The target was a 3-hydroxyacyl-ACP dehydratase from Mesonia, an enzyme of bacterial fatty acid synthesis, and the sequence used may be one domain of it. The site combined an exposed strand edge with a largely nonpolar patch formed by the N-terminus, short helical segments and neighboring loops.

Target sequence: MLKNFSEILQQQFEEDQFEVHLKLNADHELYKGHFPDQKVTPAVVMIHLFKQIAEDFSAEELQLQEASNLKFLNVLDPNQENVLICIGSIEKQENKYVLKAIAKTSLQVIAKVKLIFTTFVDH

Starting minibinder, 78 residues: MTEAELEAEFNRLVFSALLGKELTTPREAALVEVEKMTYESVQEIFRKGEETHPPEKMRRLAEVAKEILGFRIILPNQ

Structure prediction before any mutation:
Amino acid sequence: MLKNFSEILQQQFEEDQFEVHLKLNADHELYKGHFPDQKVTPAVVMIHLFKQIAEDFSAEELQLQEASNLKFLNVLDPNQENVLICIGSIEKQENKYVLKAIAKTSLQVIAKVKLIFTTFVDH
Amino acid sequence: MTEAELEAEFNRLVFSALLGKELTTPREAALVEVEKMTYESVQEIFRKGEETHPPEKMRRLAEVAKEILGFRIILPNQ
């Protein structure tokens, strides 16, 4: 369902730090469910984008174990601003990756998250 | 339901339960603040969702949970 949702414009990892710029596809089918009158990038989809960044960092398939202190602070409408700037850190702790990040546009902060991913949990 | 409608319903199901309120507008669905979400909390949301939703819908939402978050939801009567 998320095929062609975003395109990586740039991606940089330095030690435990990252900055990733994603171009969102404003014409993606998911925006029909969010919403006919105004496009709204869903919170769970933004969590998925962070999961992809963590997978690119680790070169492993990851599963979300926990999300804490999730703050979705402003609506992201891809017709208004379609570049999402994701900045944060990823720290490996044994079999876990701890991601702390913000997602923003040129104008405003969209989200703040702390996510814990694992490499092996299949429930 | 289309995939877009399933994703929107999944987003609403999870965050309405975590926040303890119905999310009825685009702004409410987008502007959420949640202290904690875990596999176990989402699993419990789905267990309760089976009490009020058709089984076929819950099976499809469980596939959305797997695709978006990587959560393998166990539905008791499956």

Binder residues 32 to 39 ran along the strand edge, making backbone hydrogen bonds from target F72 to Q65. The binder's first helix covered target L30, H34, P42 and V44, its second reached target F35 and V75, and its fourth lay near target M1 and I47. Below, residues belong to the binder unless marked as the target's.

All structures, and all verdicts on whether binding rose, fell or held steady, were computed rather than measured. Each mutant was made from the best design so far, the incumbent, and compared with it.

N11I/T38N/L69Y gave a large predicted loss. N11 had hydrogen-bonded to the backbone of target V44, which an isoleucine side chain cannot do, and E7 also lost its hydrogen bond to target H34. N38 still touched target E66, while Y69 kept target I47 and added contacts with target V44 and L64. The missing hydrogen bonds may have outweighed these additions, but no substitution was tested alone.

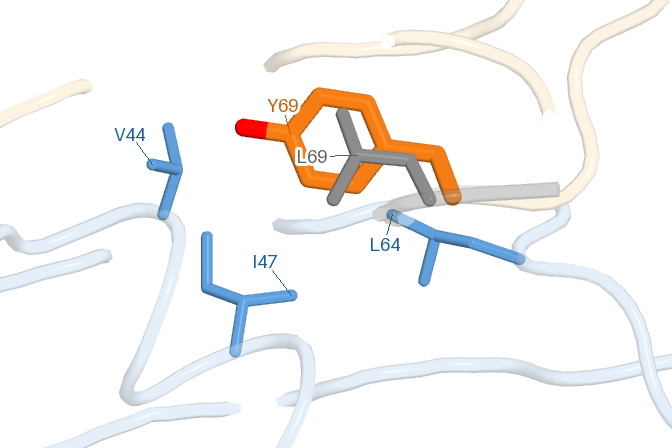
L69Y beside target V44, I47 and L64, with the old side chain in gray, the new one in orange and target residues in blue. Dashes in these pictures mark polar contacts in a single prediction; a bond that most other predictions lack is treated as absent in the text.

E3D left predicted binding unchanged, and the start remained the incumbent. Both acids rested against target M1 from the beginning of the first helix, suggesting that glutamate's extra length mattered little.

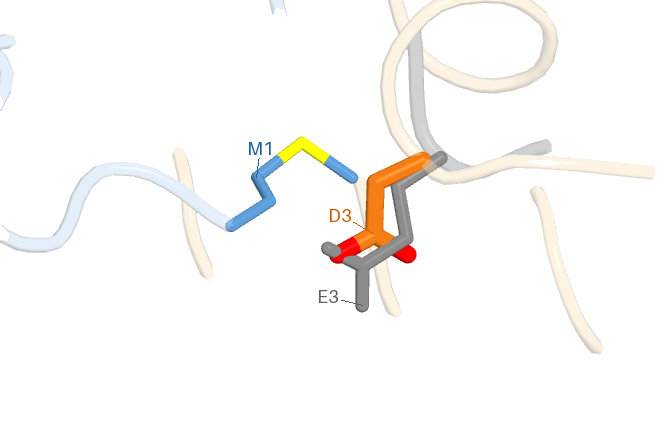
E3D next to target M1.

T38Q brought a large predicted loss. Threonine had leaned on target E66 from the binder's second strand, whereas the glutamine mutant could not be placed reliably. A beta-branched residue may help hold this segment extended, which would also fit the loss in the mutant containing T38N.

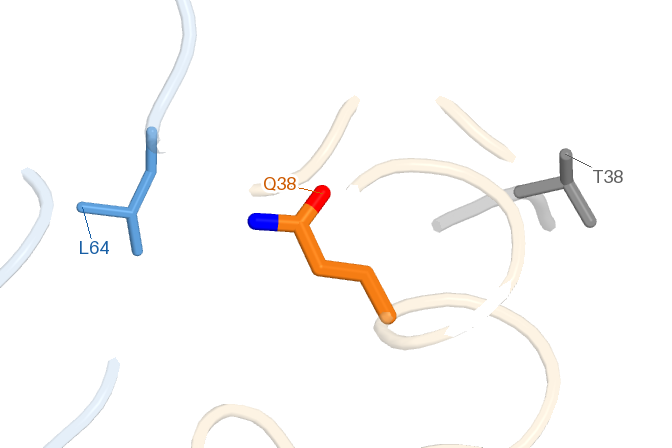
T38Q near target L64, with the old binder overlaid on the new pose.

A30F was predicted to be neutral and was not kept. In the second helix, alanine had only grazed target V40 and F72, while phenylalanine reached target H34, F35, V40, T41 and P42. R27 gained a salt bridge to target D37, but V32 lost its packing against target F72. The broader contact brought no evident benefit.

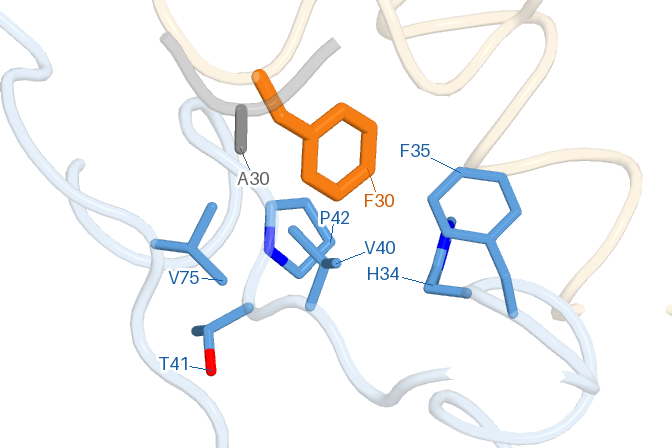
A30F among target H34, F35, V40, T41, P42 and V75.

With F10I came a predicted loss. The ring on the first helix had rested on target V44, which isoleucine scarcely reached. Hydrogen bonds from E7 to target H34 and from E67 to target M1 also disappeared, although N11 and L69 gained contacts. The smaller side chain probably covered this nonpolar spot less well.

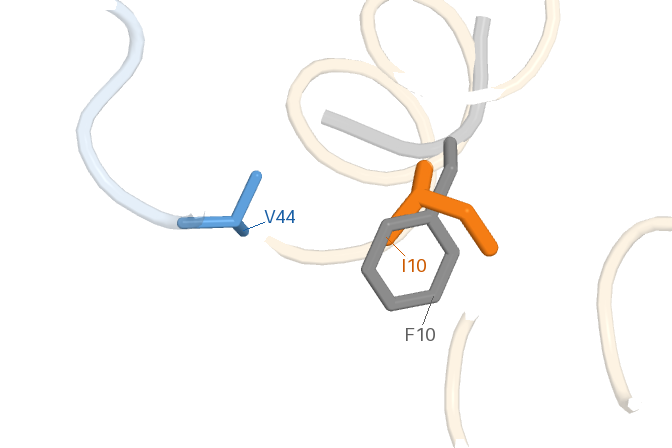
F10I beside target V44.

R72P produced neither a predicted gain nor a loss and was set aside. The loop arginine's salt bridge to target D122 gave way to a faint proline contact with target Q63, and L69 picked up target L64. The salt bridge appeared dispensable.

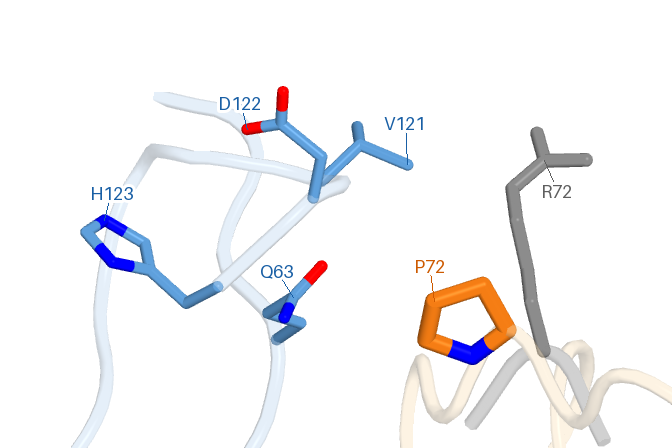
R72P with target Q63, V121, D122 and H123.

For N11W/E67V/L69S, the predicted loss was large. Tryptophan still touched target V44 but lacked asparagine's hydrogen bond to it. In the fourth helix, V67 gave up the bond to target M1, and the small, polar S69 no longer met target I47. Both mutants that replaced N11 thus fared badly, though each carried other plausible causes.

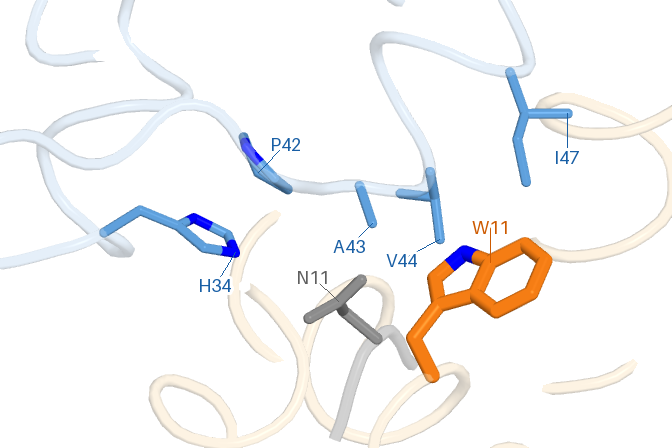
N11W among target H34, P42, A43, V44 and I47.

F10D caused a large predicted loss. Aspartate made no lasting contact where the ring had covered target V44, and the first helix seemed to shift, with E3 and E7 leaving target M1 and R12 meeting target G33 and H34. The order of phenylalanine, then isoleucine, then aspartate suggested that position 10 needed both bulk and hydrophobicity.

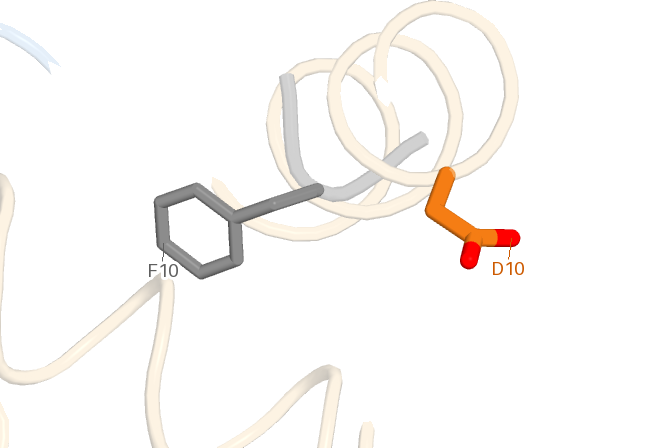
F10D, with the old binder overlaid on the new pose.

E3M/L31F/V64I led to a predicted loss. Position 3 now only brushed target M1, and position 64 lost it. In the loop before the first strand, F31 contacted target L73 and N74, where leucine had met target N74 and V75. Either the looser hold on the target's N-terminus or the altered loop packing could have been responsible.

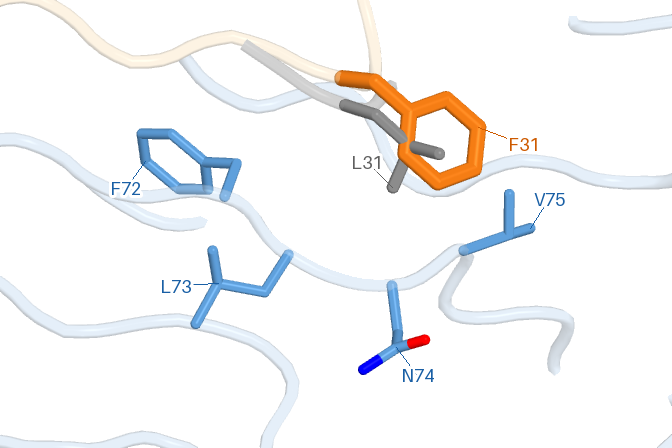
L31F beside target F72, L73, N74 and V75.

A large predicted loss followed from F15E. Phenylalanine in the first helix had covered target A43 and V44. Glutamate instead touched target P42 and hydrogen-bonded to target H34 and the backbone of target A43, while A4 and E7 lost target L30. The new bonds probably could not repay the cost of putting a charge on a nonpolar surface.

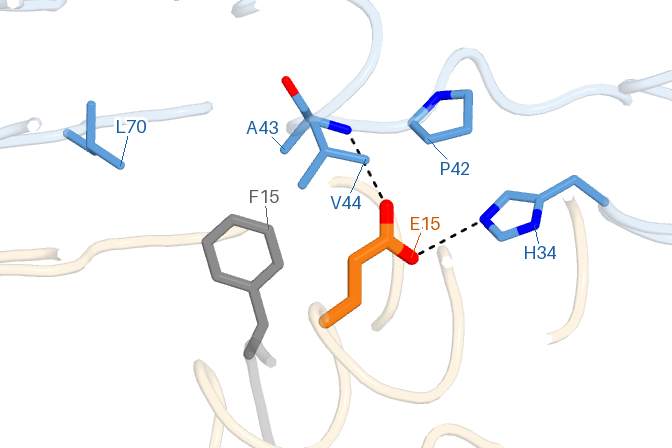
F15E with target H34, P42, A43, V44 and L70.

A8F/Y39L/I74P gave a predicted gain and became the incumbent. Alanine in the first helix had touched target G33 and H34, whereas F8 lay against target L30, H34, F35 and P42, a setting well suited to an aromatic ring. L39 preserved the backbone bond to target Q65, and position 74 had no stable contact before or after. N11 gained a hydrogen bond to the backbone of target A43, while E7 and E67 lost theirs to target H34 and M1. F8 offered the most visible explanation, but its share was never isolated.

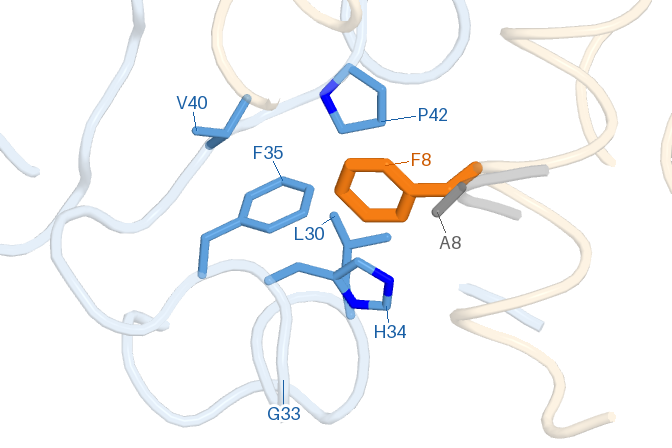
A8F among target L30, G33, H34, F35, V40 and P42.

E7Y/A30Y/E40S showed a predicted loss against this incumbent. Y7 retained target M1, L2 and L30, position 30 traded target V75 for V40, and S40 dropped a marginal contact with target Q65. F15 also lost target V44, and A29 lost the backbone bond it made to target A43 in the incumbent. The larger Y30 may have displaced its neighbor, although phenylalanine had been tolerated there before F8 occupied the same patch.

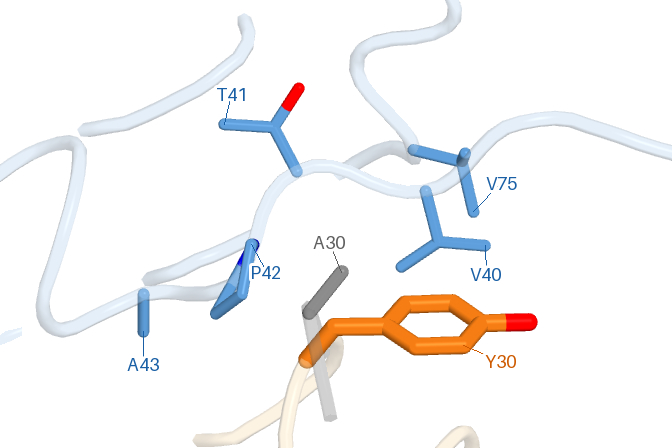
A30Y with target V40, T41, P42, A43 and V75.

P26H resulted in a predicted loss. Histidine touched target F35 as proline had, but A29 lost its backbone bond to target A43 and A30 left target V75. Proline's rigidity may have helped position the second helix.

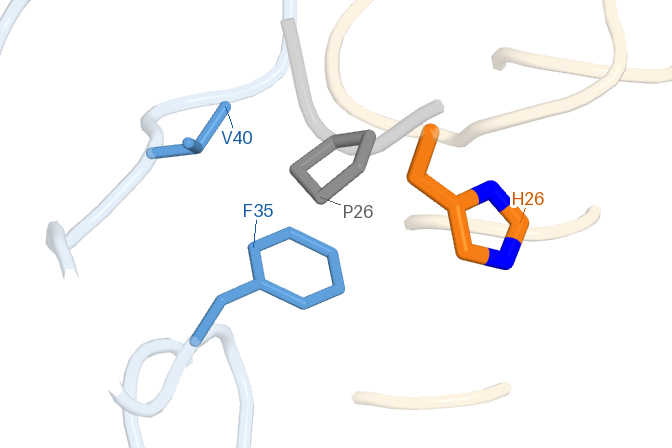
P26H beside target F35 and V40.

E7I yielded a predicted gain and was carried forward. Isoleucine met the same target M1, L2 and L30 as glutamate, and I68 gained contact with target L2. Since E7 had already lost its hydrogen bond to target H34, the substitution probably replaced a poorly satisfied charge with a side chain that matched its nonpolar surroundings.

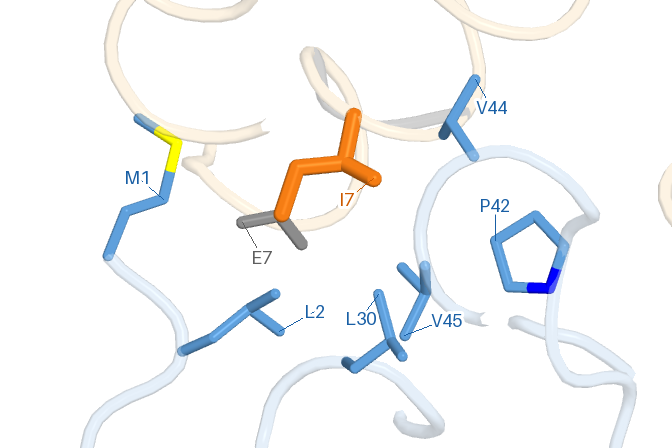
E7I among target M1, L2, L30, P42, V44 and V45.

K36Y made no appreciable difference to predicted binding, so lysine stayed. Tyrosine on the second strand kept the contact with target E66 and added target S68, suggesting that a positive charge was not required there.

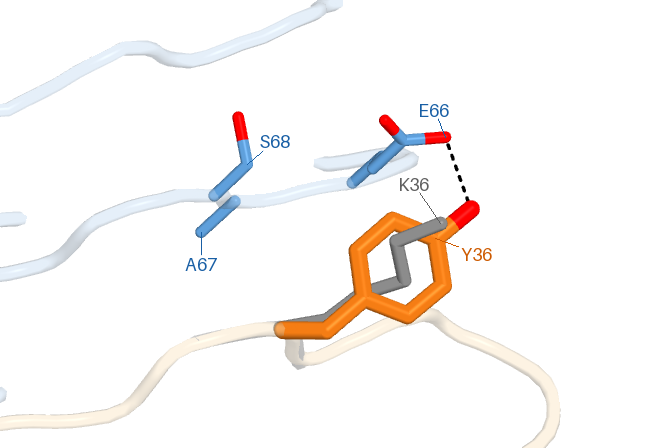
K36Y alongside target E66, A67 and S68.

R72Y came out level with the incumbent in predicted binding and was not adopted. Arginine had by then been resting on target F120, while tyrosine found no steady partner. As with proline earlier, this loop position seemed to contribute little.

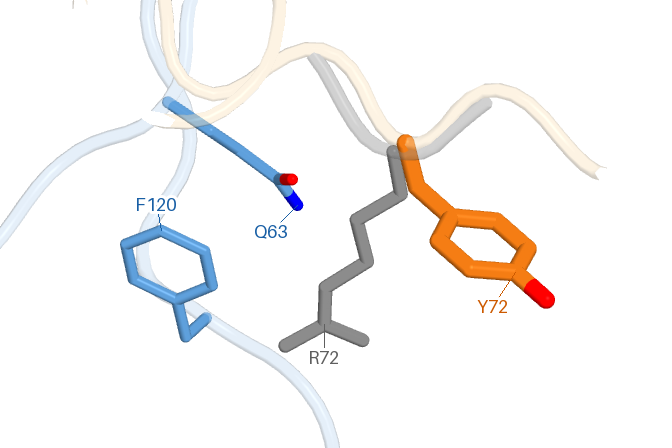
R72Y near target Q63 and F120.

M37R incurred a large predicted loss. Methionine in the second strand had both nestled against target A67 and paired with its backbone, whereas arginine only skimmed target E66, A67 and S68. Contacts shifted farther away too, with R27 and A30 leaving target V75 and A29 losing its bond to target A43. A charge in this nonpolar spot probably disturbed the strand pairing.

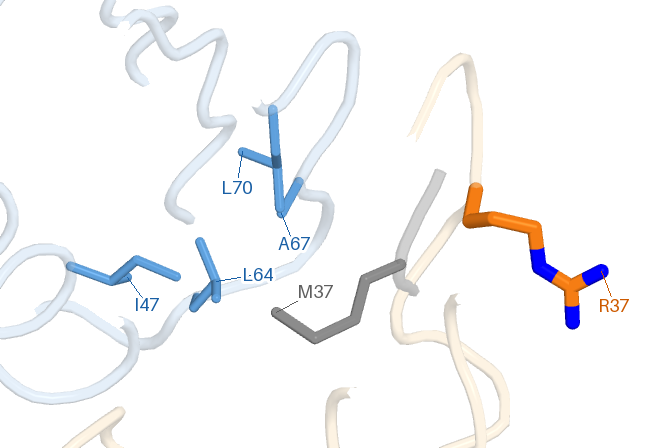
M37R among target I47, L64, A67 and L70.

Under E35S, predicted binding held steady and the incumbent stood. Both residues bonded to target N69 from the link between the binder's strands, and because that bond joined two backbones, the side chain plausibly mattered little.

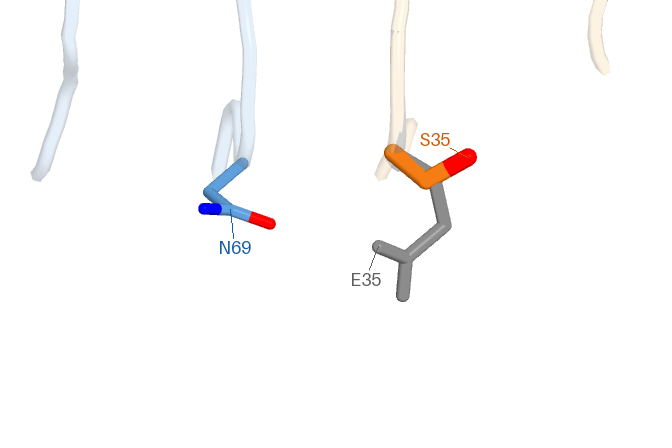
E35S beside target N69.

The best design overall carried E7I/A8F/Y39L/I74P. It showed a large predicted gain over the start, and its interface was modelled with confidence.

Final sequence: MTEAELIFEFNRLVFSALLGKELTTPREAALVEVEKMTLESVQEIFRKGEETHPPEKMRRLAEVAKEILGFRIPLPNQ

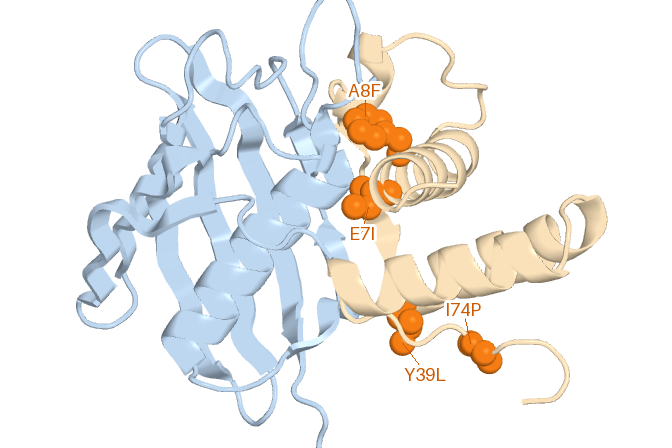
The whole final complex, with the target in pale blue, the binder in pale orange and the side chains of E7I/A8F/Y39L/I74P as orange spheres.

Taken together, the predictions favored a hydrophobic face on the first helix: isoleucine at 7 against target M1, L2 and L30, and phenylalanines at 10 and 15 around target V44. They also supported phenylalanine at 8 against target H34, F35 and P42, and asparagine at 11 bonding to the backbone of target A43 and V44, although the evidence for both came only from combined substitutions. Along the target's strand edge they favored intact backbone pairing, with nonpolar methionine at 37 and threonine at 38, and in the second helix they preferred proline at 26.

Positions 3, 35, 36 and 72 tolerated the single substitutions tried, and extra bulk at 30 offered no predicted gain. The changes to avoid, by these predictions, were a charge at 10, 15 or 37, a smaller side chain at 10, glutamine at 38 and histidine at 26.